Engineer: The target is copper resistance protein C from Kushneria: MNALKRWMAPLFLIALSVSTQALAHAHLKEATPGEKASVSAPHEISLTFSEGLELPFSGVDVVGTDGNAVTLDEARLQDGGKTLVTPINESLESGSYDVRWHVLSVDGHKTQGQYRFDVTP
The starting minibinder is: DDLDDDDDDDELERALRPPIRREFRETMRDHRGSKGYAKYDLDEDEMYRRFRKIMIRRARRELRAQ

Structure prediction before any mutation:
Amino acid sequence: MNALKRWMAPLFLIALSVSTQALAHAHLKEATPGEKASVSAPHEISLTFSEGLELPFSGVDVVGTDGNAVTLDEARLQDGGKTLVTPINESLESGSYDVRWHVLSVDGHKTQGQYRFDVTP
Amino acid sequence: DDLDDDDDDDELERALRPPIRREFRETMRDHRGSKGYAKYDLDEDEMYRRFRKIMIRRARRELRAQ
């Protein structure tokens, strides 16, 4: 019986830590092109988040593996402010591309991330 | 019901002014280094006013959650 009491305190602390991870931050839920996707001739980057975004403080960069930035057009919001759509203003050659994003949620929390997709001929 | 709570807001806003200004400068530095951000016809003063409103709303929400 005493061994069970010694284990309850660590389990309570772990559960409390998990609860704090449910803070209202924008988390990437879906991307088109998606992580490790292989697509042809993409015309935009579409990123859907768990929360609404503040457009003036949110953005996307796309960089080829050679370090060259991809030309993008003005971003806009869709899906009640949860989807950031950024048009691609050039034809992408085949190869690998890094998407780097930064957003400010309507709750005022900044998040950022990156992923990679491929373009096929 | 248009109650004037500017006194409480002014005190909170004054206390938060230095950290909000610092975070705004960092945010704009990172944001303007990006090439795929929204291009609004907004000057930096308008961007700051919007950012400050967002941060004050965050602070009020966090205080209510305590």

Analyst: All structures and outcomes here come from prediction, with no binding measured.

Engineer: The first trial is G36A with R61W. Would dropping it mean missing a better binder?

Analyst: No, predicted binding is about the same. In the binder's loop, Ala36 keeps the backbone hydrogen bond to target Val60 and adds packing against Val60 and Leu72. In helix 2, Trp61 gives up the salt bridge to target Asp107. Gain and loss may cancel.

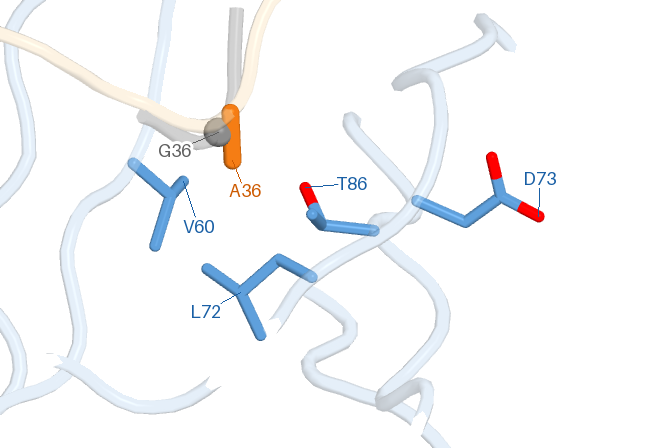
G36A near target Val60 and Leu72, with the old side chain gray, the new one orange and target residues blue. Each close-up shows one of several predicted models, with close polar atoms joined by dashes; the description keeps to bonds found in a majority of the models.

Engineer: In which direction do A38D and F51Q push binding?

Analyst: Sharply downward in the prediction, with no reliable pose. Binder Ala38 rested against target Leu55, and Phe51, in helix 2, against target Phe57 and Leu104. Polar replacements probably suit these greasy surfaces poorly, though neither is tested alone.

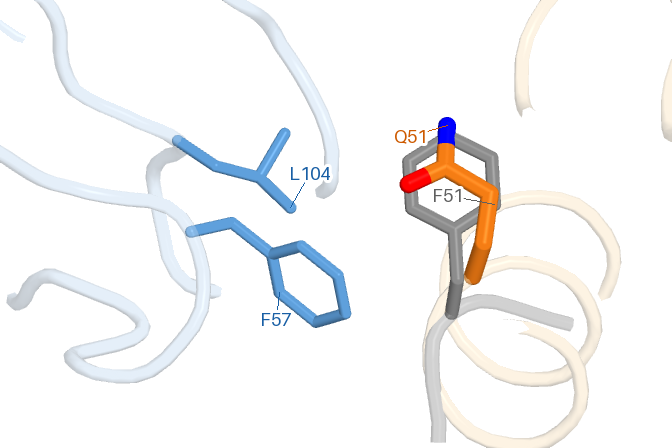
F51Q beside target Phe57 and Leu104.

Engineer: Tell me what R50G with F51R does to affinity.

Analyst: It greatly lowers predicted affinity, and the binder cannot be placed confidently. Both original side chains packed against target Phe57. Glycine removes one and tends to loosen helices, while arginine brings charge to a hydrophobic patch.

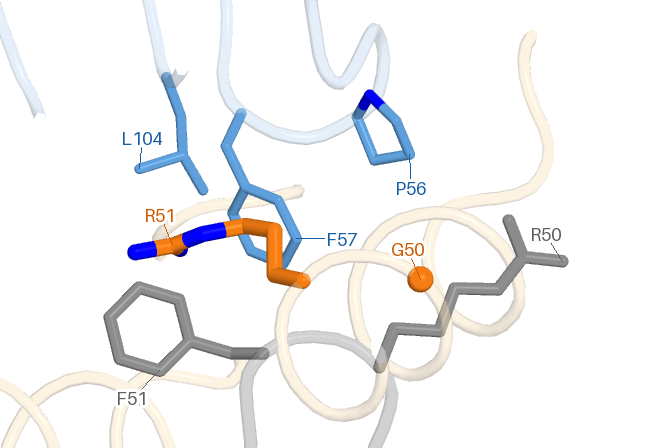
F51R and R50G near target Pro56, Phe57 and Leu104.

Engineer: Is binding enhanced by I54Y with R61M?

Analyst: No, it is predicted to be much diminished, with no dependable pose. Binder Ile54, in helix 2, fitted against target Glu54, Phe57 and Leu104, where tyrosine may be too bulky. Methionine cannot keep the Asp107 salt bridge, but that loss was tolerated earlier, so I suspect I54Y more.

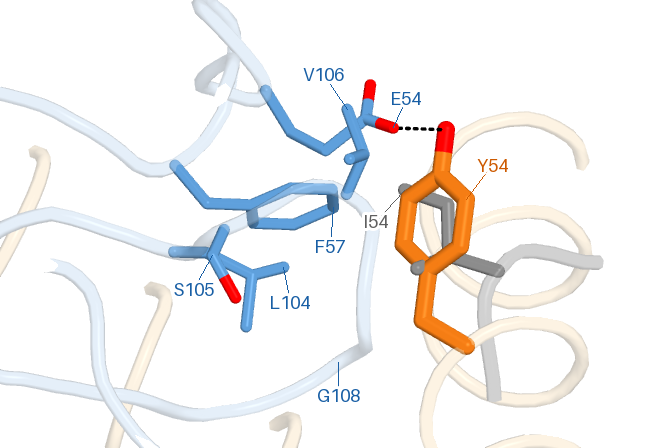
I54Y among target Glu54, Phe57 and Leu104.

Engineer: Briefly, what is the expected effect of S34T, Y37F, F51M and R61E?

Analyst: They are expected to diminish binding. In the binder's loop, Thr34 trades serine's hydrogen bonds to target Val60 and Asp61 for packing, and position 37 still only grazes the target. Met51 keeps contact with target Phe57 and Leu104, but Glu61 loses target Asp107, possibly through charge repulsion.

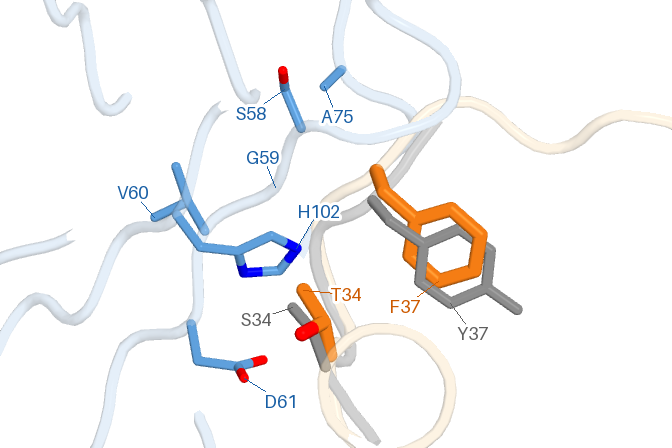
S34T and Y37F near target Gly59, Val60, Asp61 and His102.

Engineer: Will H31Y, S34R, Y37H and A38I let the binder engage more strongly?

Analyst: No, about as strongly in the prediction. Tyr31, in helix 1, stays against target Phe57. Arg34 forms a salt bridge with target Asp61 and a hydrogen bond to His102, and the His37 backbone bonds to Asp61. Perhaps offsetting this, Ile38 leaves target Leu55, and binder Glu23 and Thr27 stop packing against target Lys110.

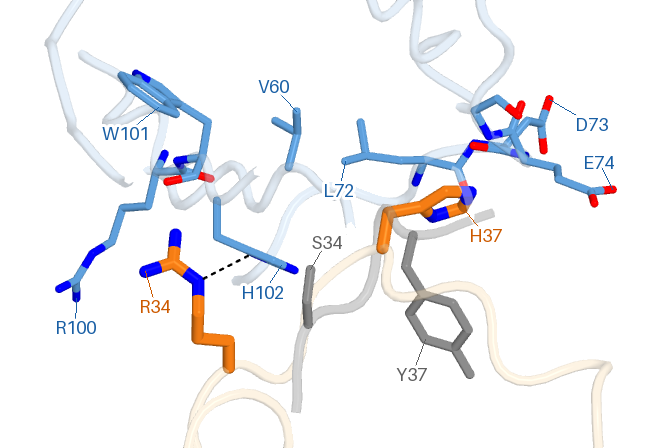
Y37H and S34R near target Val60 and His102.

Engineer: Would I miss a better binder by dropping the trial with E23D, A38Q, F51S and I54Y?

Analyst: No, predicted binding declines steeply, and no convincing pose emerges. Binder Glu23 touched target Lys110, and Ala38 touched Leu55. The likelier trouble is replacing both Phe51 and Ile54, which together covered target Phe57 and Leu104.

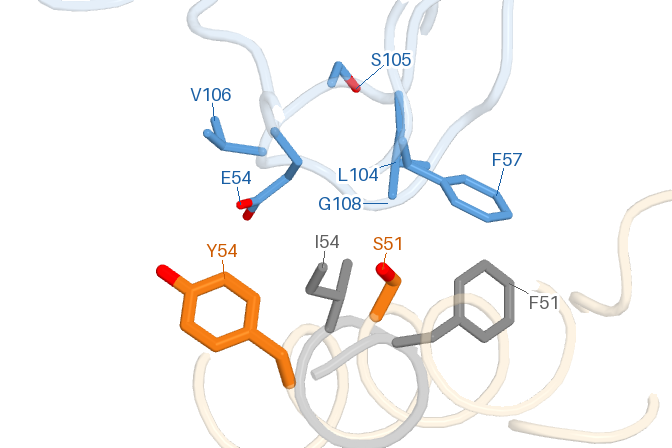
I54Y and F51S beside target Phe57 and Leu104.

Engineer: Which way do A38F and K39Y push binding?

Analyst: Nowhere; predicted binding stays about level. Binder Ala38 and Lys39 touched target Leu55 and Glu74 respectively, and neither aromatic replacement makes a lasting contact. Those loop contacts seem dispensable.

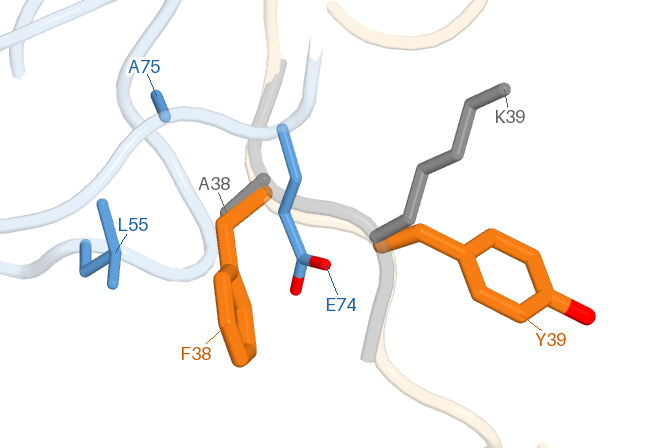
A38F and K39Y near target Leu55 and Glu74.

Engineer: What do R58K and R61H do to affinity?

Analyst: They lower predicted affinity. In helix 2, Lys58 still touches target Gly108 and His109 but loses arginine's hydrogen bond to the Gly108 backbone. Both positions lose target Asp107, and binder Ile54 slips off target Leu104. Arginine's reach and multiple hydrogen bond donors may matter here.

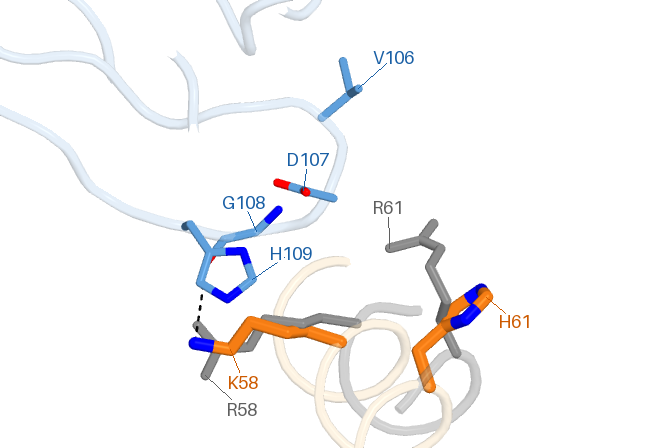
R58K and R61H near target Asp107, Gly108 and His109.

Engineer: Does H31V with G36S enhance binding?

Analyst: Yes, predicted binding is enhanced, and this becomes the working design. Binder Val31 gives up histidine's hydrogen bonds to target Pro56 and His102 but keeps packing against Phe57, a natural partner for a nonpolar side chain. Ser36 hydrogen bonds to the target's Val60 backbone, and binder Lys39 gains a salt bridge with target Asp73. Either substitution could be responsible.

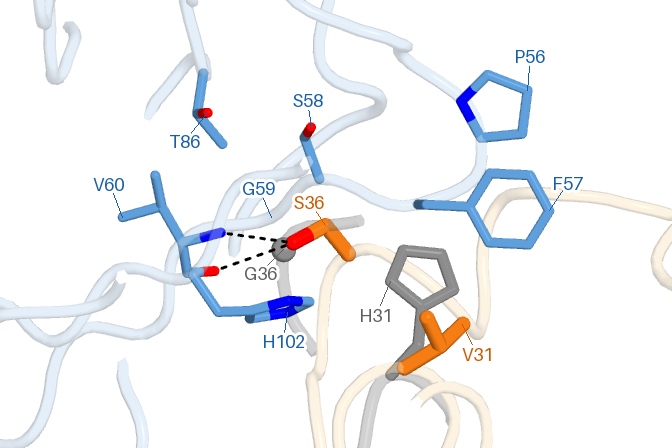
H31V and G36S near target Phe57, Val60 and His102.

Engineer: What effect is expected from E23M, D30Y, F51Y and R58A?

Analyst: They are expected to diminish binding greatly against the working design. Met23 remains marginal, Tyr30 gains packing against target His102, and Tyr51 retains target Phe57 and Leu104. Ala58, however, loses the Gly108 hydrogen bond and most contact with that part of the target. That may be the main cost, though the hydroxyl of Tyr51 could contribute.

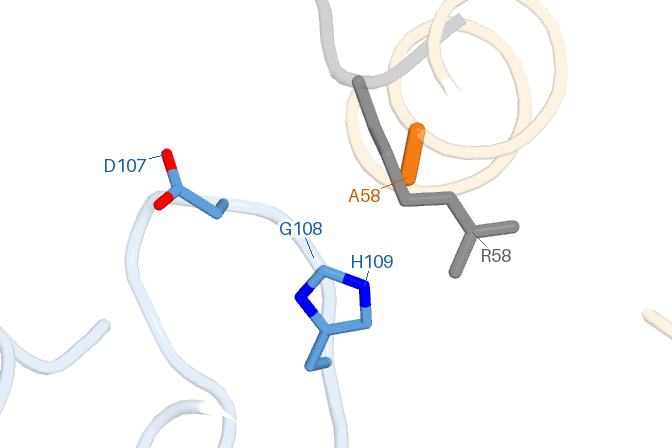
R58A near target Asp107, Gly108 and His109.

Engineer: Will Y40F, M47F, I54F and E62A make the binder engage more strongly?

Analyst: No, far less strongly in the prediction, with no trustworthy pose. Binder Tyr40 lay against target Leu55 and Glu74, while Glu62 hardly reached the target. Met47 and Ile54 both packed against target Phe57, where two more rings may not fit. Hydrophobicity alone seems insufficient.

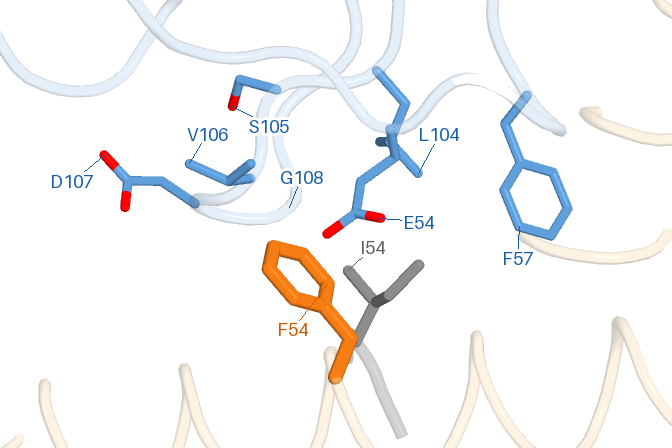
I54F among target Glu54, Phe57 and Leu104.

Engineer: I'm tempted to drop T27E, M47L, F51I and I54N. Would I miss a better binder?

Analyst: No, predicted binding falls heavily and the pose becomes uncertain. All four original residues touched target Phe57, and binder Thr27 also hydrogen bonded to target Lys110. Reshaping that cluster while adding polar groups probably spoils the fit.

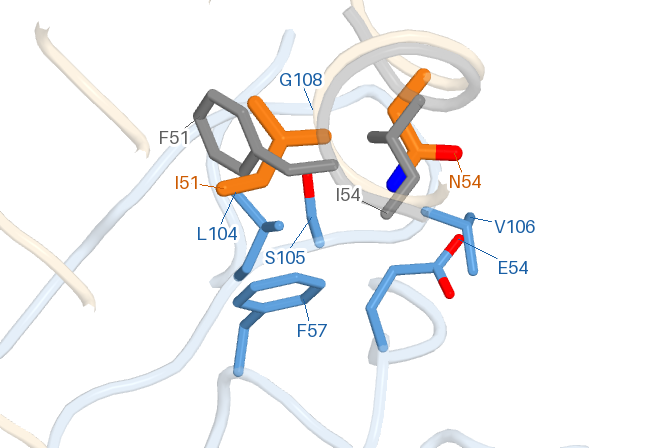
I54N and F51I beside target Phe57 and Leu104.

Engineer: In which direction do A15E, P19Q, K35G and R50L push binding?

Analyst: Upward in the prediction, so all four join the working design. Binder Leu50 packs against target Phe57, which arginine had come to merely brush. Gly35 keeps its backbone bond to target Asp61 and adds one to Val60, as does Ser36, perhaps helped by glycine's flexibility. The gain comes despite binder Ser34 losing target Asp61 and Lys39 losing target Asp73. Glu15 and Gln19 make no lasting target contact, though removing proline may steady helix 1. The credit cannot be divided.

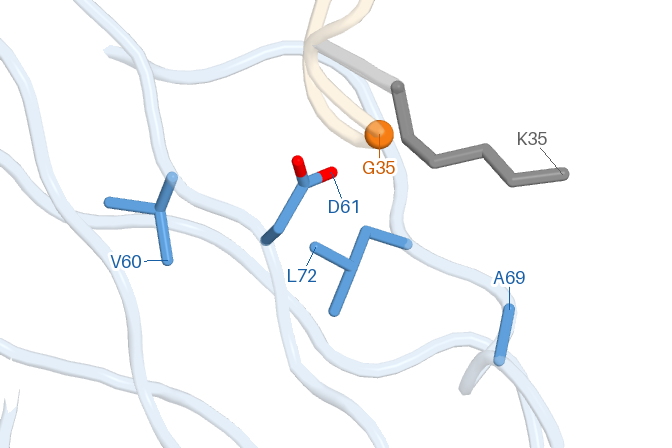
K35G near target Val60, Asp61 and Ala69.

Engineer: Tell me what V31P, F51R, I54E and M55K do to affinity.

Analyst: They lower predicted affinity severely, leaving no credible pose. Charges replace the binder's nonpolar contacts with target Phe57, Leu104 and Gly108, and burying charge is usually costly. Proline may also distort helix 1 where Val31 met target Phe57.

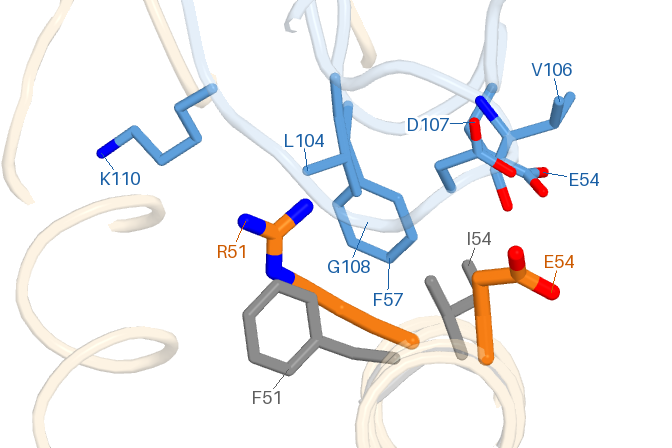
I54E and F51R near target Glu54, Phe57 and Leu104.

Engineer: Is binding enhanced by F24G, S34L, L50F and R58M?

Analyst: No, it is predicted to be greatly diminished, and the pose shifts. Binder Gly24 loses target Phe57, while Leu34 and Met58 lose hydrogen bonds to the target's Val60 and Gly108 backbones. Phe50 touches target Glu54 and Phe57, and Leu34 adds packing, but this apparently cannot compensate.

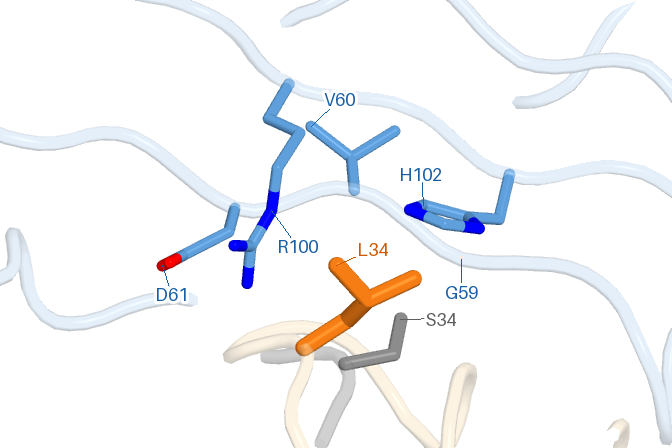
S34L near target Gly59, Val60, Asp61 and His102.

Engineer: Which design comes out best overall?

Analyst: The working design carrying A15E, P19Q, H31V, K35G, G36S and R50L. It is predicted to bind far better than the start, with a confident interface. Its sequence is: DDLDDDDDDDELERELRPQIRREFRETMRDVRGSGSYAKYDLDEDEMYRLFRKIMIRRARRELRAQ

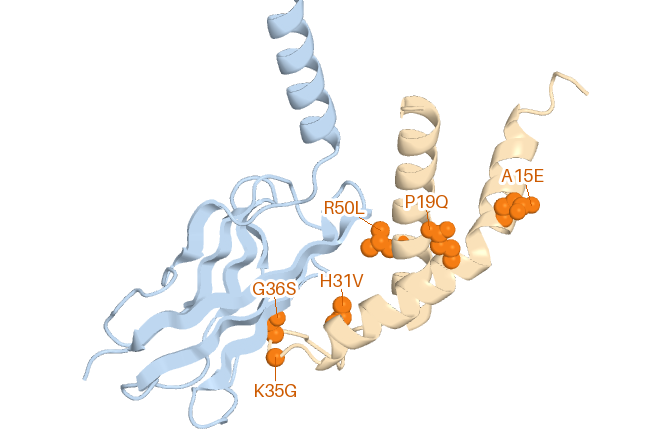
The final complex, with the target pale blue, the binder pale orange and side chains changed from the start as orange spheres.

Engineer: What does this target want from a binder?

Analyst: The predictions favor a closely fitted, largely nonpolar cluster around target Phe57, built from binder Phe24, Thr27, Met28, Val31, Met47, Leu50, Phe51 and Ile54. The last two also cover target Leu104. Every trial changing either fared worse, though always alongside other substitutions.

They also favor small binder residues, Ser34, Gly35 and Ser36, hydrogen bonding to the target backbone at Val60 and Asp61, although a variant with Arg34 held level. Binder Arg58 suits the target's Gly108 backbone, and every trial replacing it lost ground. Salt bridges complete the interface: binder Asp30 to target Lys110, Arg57 to target Glu54, and Arg61, seemingly less essential, to target Asp107.

Binder positions 38 and 39 look tolerant of bulk. The predictions argue against polar or charged residues at binder positions 51 and 54, aromatic rings at 54, and giving up arginine at 58.